A lysine held between two binder aspartates marks this site on a J domain-containing protein from Salix. The binder is a 118-residue nanobody. All structures and binding outcomes described here are computed, not measured.

Target: MLGVAEEQFLGKRFRAAYDTAMVAKTLDPFFGDGCIEKHLAVYRVHTSSLSKNSLTGDTDWHCVLGIKDRRAARREIILRFCRNLKLVHPDYNPSSAARGAYELISNALMALIEISVM

Starting nanobody: QVQLVQSGGGLVQAGGSLRLSCAASVRISSFINMGWYRQAPGKQRELVADITEDDDTDYADSGKGRFTISRDNAKNTVYLQMNRLKPEDTAVYYCHALAIGRGLIEAWGQGTQVTVSS

Predicted structure:
């Protein structure tokens, strides 16, 4: 149930919130007119934000955007950002995690577009 | 400030066509993404189509095959061509743009009503 997932998120248990939302999807795949996918996206972003880049010690911004190839070009970074934005934007995502997820993917975009600056 | 000024829209019979325009106060080549969203009464705002700086397009299923997004950098304008309109397409349509400045800049147009009569 998405109410349980939201409580898990508020308790900082991001992976648990994701797993609970996946169970809810299995039990009622038509619930909320795409609401479950929106919850999954914000919980995934928060879970991914816990990963660290081993070279810099900073947040793994590629992971936040779901980019596997760390040499991904500007075009791919923008495409992945836009795909995430459509699900996480707080104007139309009802989850309490939406604002934080929006900030995380925005920070990821800014960091990765400016990666050439030393 | 980025301003988006919309034109087009209005009343059209089912099966008809309209072209929506959105002119920007800055060069549209500086946007990483532009697009169109719509909102029908009692519904959440939803994506219709967007286009990236590299002309990668994405369309919502509801308009796929009938709607075409395009841009004209010389006219500083993004367009939505809507063909074979249905009463279900009745909504307020909003232009949207994303740019990178000192941070992520998001801008919305004022909205234009599209009404499709049966």
């Amino acid at each position: 149930m998405l109410g349980v997932a939201e409580e898990q998120f508020l308790g900082k248990r991001f992976r648990a919130a994701y797993d609970t939302a996946m169970v809810a999807k299995t039990l009622d795949p038509f619930f909320g007119d795409g609401c479950i996918e929106k919850h999954l996206a914000v919980y995934r972003v928060h879970t991914s934000s816990l990963s660290k880049n081993s070279l810099t010690g900073d947040t793994d911004w590629h992971c936040v955007l779901g980019i596997k190839d760390r040499r991904a070009a500007r075009r791919e970074i923008i495409l992945r950002f836009c795909r995430n934005l459509k699900l996480v934007h707080p104007d139309y995502n009802p989850s309490s995690a939406a604002r934080g997820a929006y900030e995380l993917i925005s920070n990821a975009l800014m960091a990765l577009i400016e990666i050439s600056v030393m | 400030q980025v301003q988006l000024v919309q034109s087009g829209g209005g009343l059209v019979q089912a099966g008809g066509s309209l072209r929506l325009s959105c002119a920007a106060s800055v060069r549209i080549s500086s946007f990483i993404n532009m697009g169109w969203y719509r909102q029908a009464p009692g519904k959440q705002r939803e994506l219709v189509a967007d286009i990236t700086e590299d002309d990668d397009t994405d369309y919502a299923d509801s308009g796929k095959g009938r709607f075409t997004i395009s841009r004209d950098n010389a006219k500083n304008t993004v367009y939505l061509q809507m063909n074979r309109l249905k009463p279900e397409d009745t909504a307020v349509y909003y232009c949207h743009a994303l740019a990178i400045g000192r941070g992520l800049i998001e801008a919305w147009g004022q909205g234009t009503q599209v009404t499709v009569s049966s």

Numbering is sequential along each chain and follows no antibody scheme. The lysine, target K86, pairs with binder D50 and D58. Also in CDR2, E53 and D56 form salt bridges with target R74 and R75, respectively. CDR1 rests on target I78 and C82, while CDR3 reaches target F81, L85, H89, M110 and I113. Each candidate is made from the incumbent, the best design so far, and its mutations are kept only if it takes that place.

## Candidate 1

I32->L, N33->Y, D54->E and E106->R together are predicted to weaken binding. In CDR1, residue 32 moves from target I78 to L109, and Y33 adds contact with target L85. The charge reversal in CDR3 trades a hydrogen bond to target H89 for one to Y102. Any of these shifts could be responsible.

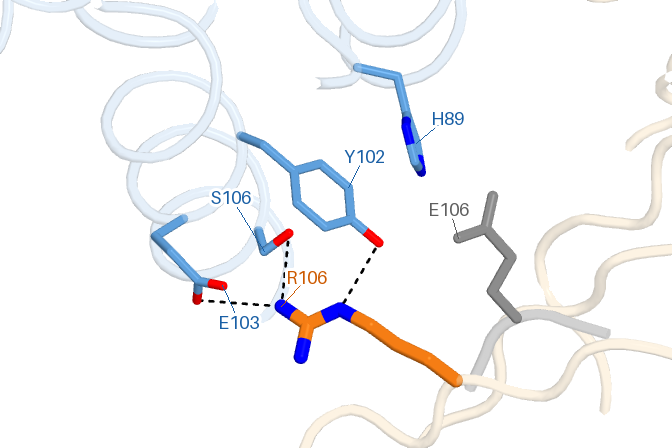
Binder E106->R, with the old side chain gray, the new one orange, and target H89, Y102, E103 and S106 blue. Dashes in these pictures mark polar contacts in a single prediction; a bond that most other predictions lack is treated as absent in the text.

## Candidate 2

With M34->V and G103->R, predicted affinity rises, and this becomes the incumbent. CDR1 residue 34 has no lasting target contact in either form, and CDR3 residue 103 still only grazes target M110. Binder I100 shifts from target I113 to L109, but the contacts offer no clear explanation.

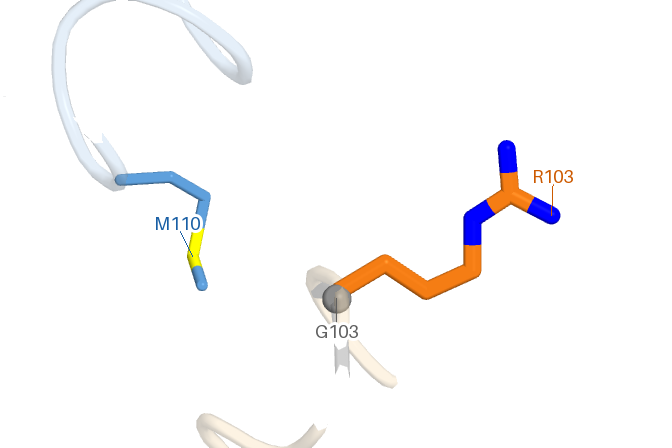
Binder G103->R beside target M110.

## Candidate 3

D56->W with R102->S gives a far poorer predicted binder. Tryptophan still lies against target L79 but cannot form the salt bridge to R75, which pairs with binder D54 instead. Since CDR3 residue 102 remains peripheral, replacing D56 is the likelier cause.

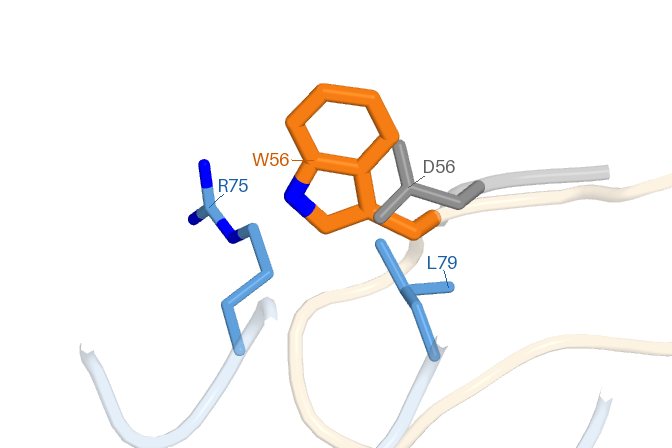
Binder D56->W with target R75 and L79.

## Candidate 4

The combination of D56->Q, I100->V, G101->M and R102->F scores far below the incumbent. Neutral Q56 loses both target R75 and L79. In CDR3, the shorter V100 keeps target M110 but gives up L109, and the hydrophobic side chains at 101 and 102 gain no real contact. Suspicion again falls on the missing salt bridge.

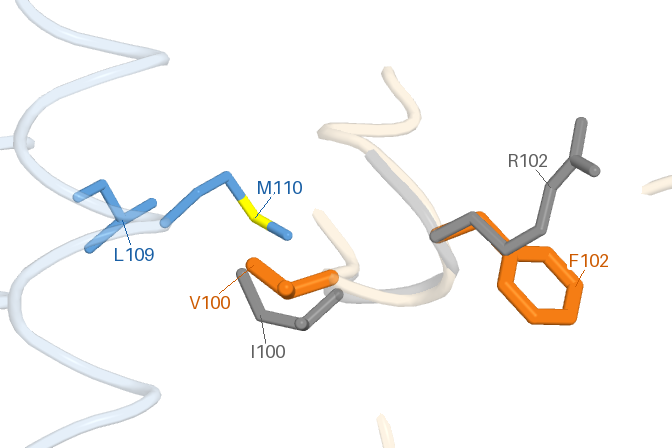
Binder I100->V and R102->F with target L109 and M110.

## Candidate 5

D54->G, D55->G, T57->I and I100->V are predicted to strengthen binding, and all four are carried forward. Where D54 leaned on target R75, G54 makes a backbone hydrogen bond to it. Binder E53 gains packing against target R74, and binder I32 against target F81. I57 stays off the interface, and V100 loses target L109. Flexible glycines may let CDR2 settle against the helix, although no mutation is isolated.

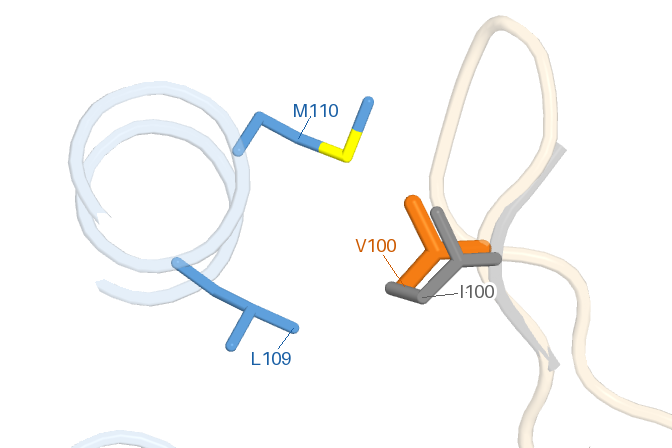
Binder I100->V near target L109 and M110.

## Candidate 6

After G54->W and G55->D, predicted affinity falls sharply. W54 spreads over target R74, R75 and I78, but the backbone hydrogen bond disappears, and binder I32, T52 and E53 each lose packing. D55 makes no stable contact. The bulky ring probably displaces its neighbours.

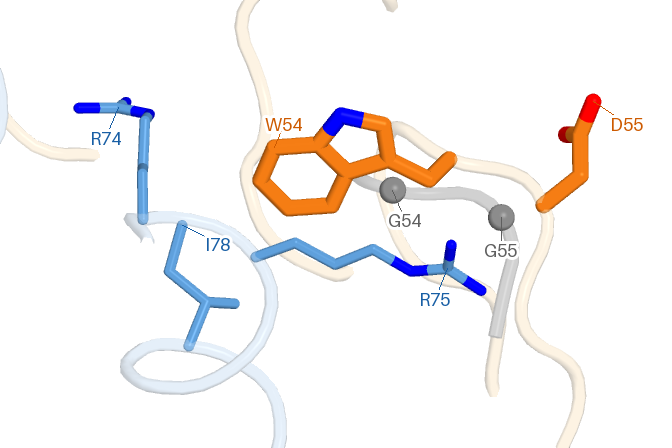
Binder G54->W and G55->D with target R74, R75 and I78.

## Candidate 7

E53->L and G55->S produce a much poorer predicted binder. Leucine keeps contact with target I78 but forfeits the R74 salt bridge. S55 gains a hydrogen bond to target R75 as binder G54 loses its own. The new contacts apparently cannot replace the charge pair.

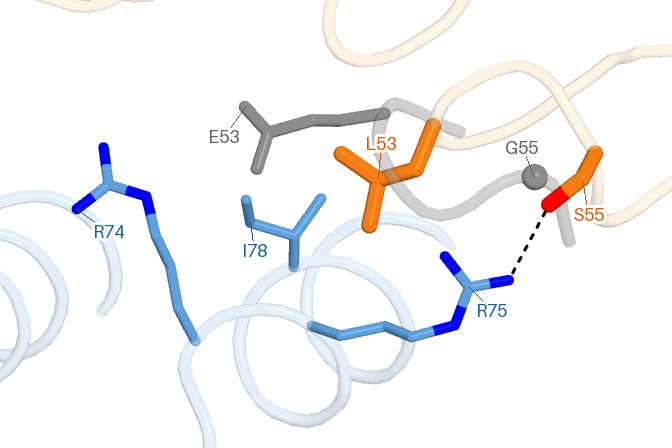
Binder E53->L and G55->S with target R74, R75 and I78.

## Candidate 8

E53->Q, G54->D, D56->S and V100->G are predicted to weaken binding greatly. The nanobody cannot be placed reliably, so its new contacts are unknown. Removing the acids that paired with target R74 and R75 is a plausible cause.

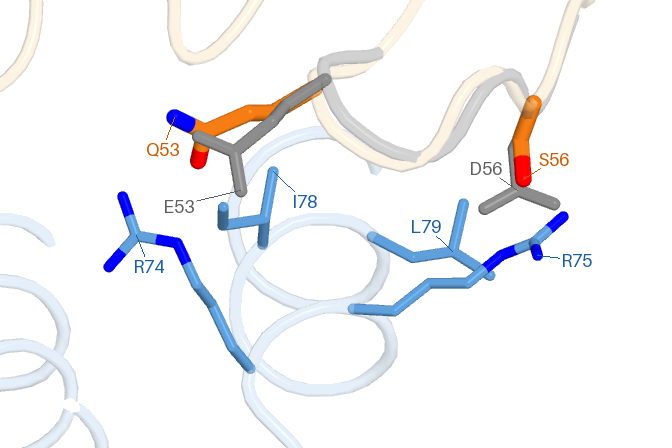
Binder E53->Q and D56->S, laid onto the incumbent's pose, with target R74, R75, I78 and L79.

## Candidate 9

G101->V with E106->H leaves predicted affinity about the same, and the incumbent stays. Residue 106 switches its hydrogen bond from target H89 to Y102, residue 101 loses its faint touch on target M110, and binder L98 leaves target L85. Glutamate at 106 appears replaceable.

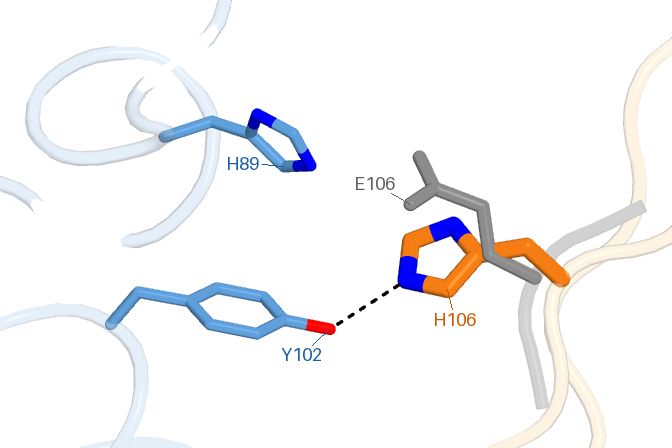
Binder E106->H with target H89 and Y102.

## Candidate 10

The set F31->L, G55->D, A99->K and R103->G scores about level with the incumbent and is not kept. None of these positions has more than a glancing contact before or after. This suggests that R103 is dispensable, and that W54 was the main liability in candidate 6.

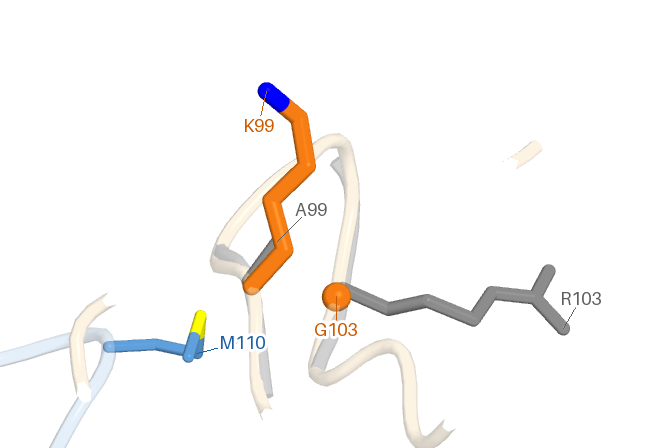
Binder R103->G and A99->K with target M110.

## Candidate 11

With I32->W, L98->D, V100->R and E106->K, predicted affinity falls steeply, and no dependable model of the complex emerges. L98 and V100 previously lay against target L85 and M110, hydrophobic residues likely to suit charges poorly. Tryptophan may also crowd target I78 and F81.

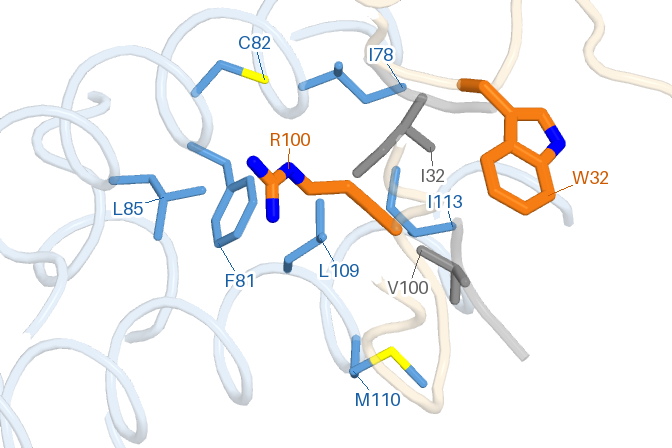
Binder I32->W and V100->R, laid onto the incumbent's pose, with target residues including I78, F81, L85 and M110.

## Candidate 12

G55->S, D56->P, G101->E and R103->E make a poorer predicted binder. Proline loses the salt bridge to target R75 and the packing on L79, while the two glutamates only brush target M110. Gains elsewhere, including a hydrogen bond from binder Q44 to target K38, may soften the loss.

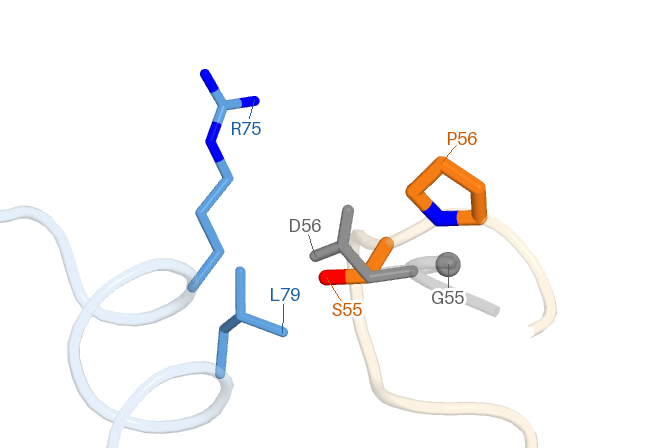
Binder D56->P and G55->S with target R75 and L79.

## Candidate 13

The pairing of G54->Q and L104->Y scores far below the incumbent. In CDR3, Y104 retains target F81 and Y102 and adds L109 and M110. Q54, however, exchanges the backbone hydrogen bond to target R75 for packing, and binder I32 and E53 lose contacts as in candidate 6. That resemblance points to position 54 without clearing the tyrosine.

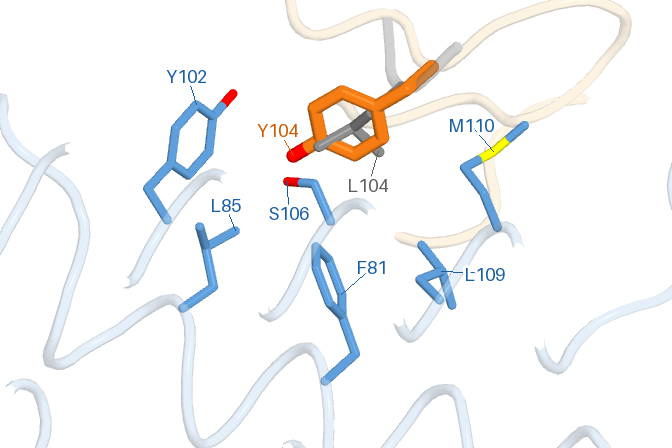
Binder L104->Y with target residues including F81, Y102, L109 and M110.

## Candidate 14

I32->T and D56->W are predicted to weaken binding severely. The modelled placement is too uncertain to read contacts from. Tryptophan again removes an acidic partner of target R75, and the smaller, more polar threonine probably covers target I78 and F81 less well.

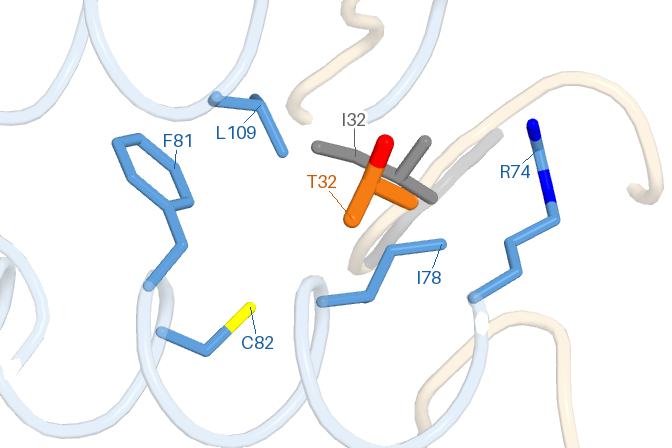
Binder I32->T, laid onto the incumbent's pose, with target residues including I78, F81 and L109.

## Candidate 15

A99->Y and G101->A yield a better predicted binder, which becomes the incumbent. Neither new CDR3 side chain holds a steady target contact. Elsewhere, binder T52 gains packing on target C82, binder L104 reaches target S106, and binder E106 adds a hydrogen bond to target Y102. The benefit may be indirect, through loop shape.

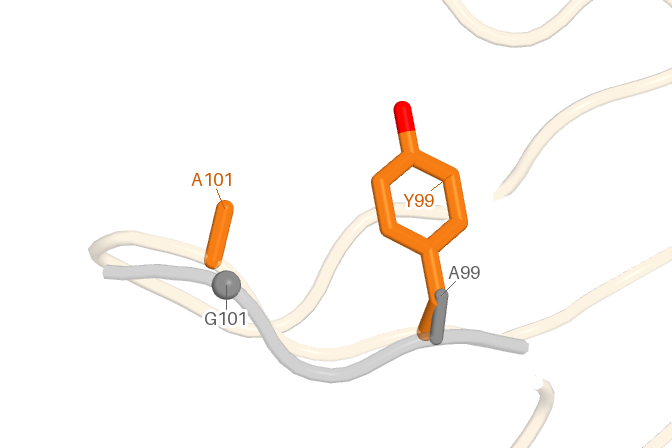
Binder G101->A and A99->Y, with no target residue close enough to draw.

## Candidate 16

Following D56->L and R103->Y, predicted affinity falls a long way. Leucine preserves packing on target L79 but not the R75 salt bridge, while residue 103 still just skims target M110. Binder T52 and L104 also lose contacts. Hydrophobic contact alone seems insufficient at position 56.

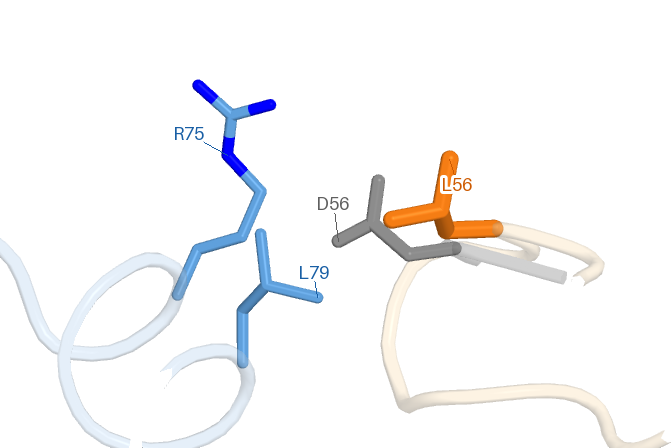
Binder D56->L with target R75 and L79.

## Candidate 17

Carrying I32->F, T52->W, E53->F and R103->M, this candidate scores far below the incumbent. No trustworthy binding geometry is found. The acid facing target R74 is gone, and three aromatic rings may be too bulky for the helix surface around target I78 and C82.

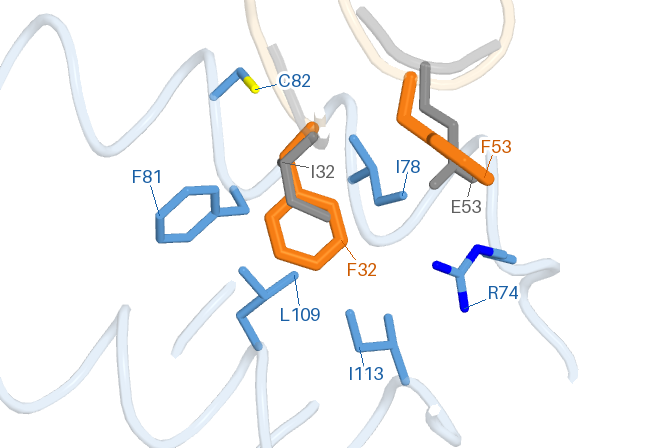
Binder I32->F and E53->F, laid onto the incumbent's pose, with target residues including R74, I78, F81 and C82.

## The final design and what the target favors

Candidate 15 is the best design overall, with a confidently modelled interface and predicted binding far better than the start. It carries M34->V, D54->G, D55->G, T57->I, A99->Y, I100->V, G101->A and G103->R.

Final nanobody: QVQLVQSGGGLVQAGGSLRLSCAASVRISSFINVGWYRQAPGKQRELVADITEGGDIDYADSGKGRFTISRDNAKNTVYLQMNRLKPEDTAVYYCHALYVARRLIEAWGQGTQVTVSS

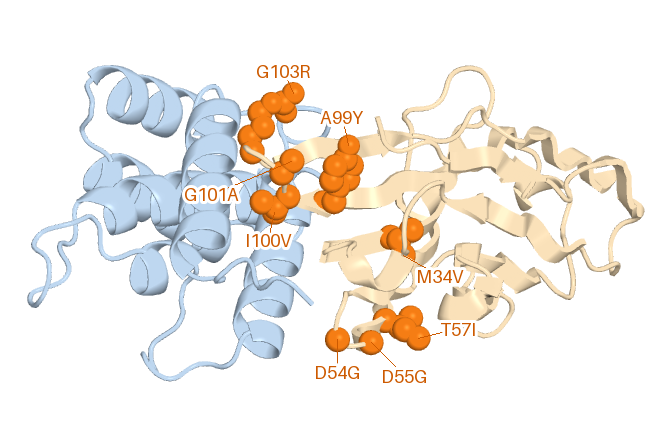
The final complex, with the target pale blue, the binder pale orange, and side chains that differ from the start as orange spheres.

The predictions favor acids placed against the target's basic helix residues: binder E53 at R74, D56 at R75, and D50 and D58 at K86. Every candidate replacing E53 or D56 scores lower, though always with other mutations present. Glycine is favored at binder position 54, where it makes a backbone hydrogen bond. The roles of D50 and D58 are untested, as are the framework contacts with target D91 and Y92.

For the hydrophobic surface of target I78, F81, L85, L109 and M110, the predictions favor moderate aliphatic side chains at binder positions 32, 98, 100 and 104. Binder position 106 suits a hydrogen-bonding partner for target H89 or Y102. The predictions argue against removing the charge at binder 53 or 56, adding a side chain at 54 and, more tentatively, putting charges or large rings on the hydrophobic surface.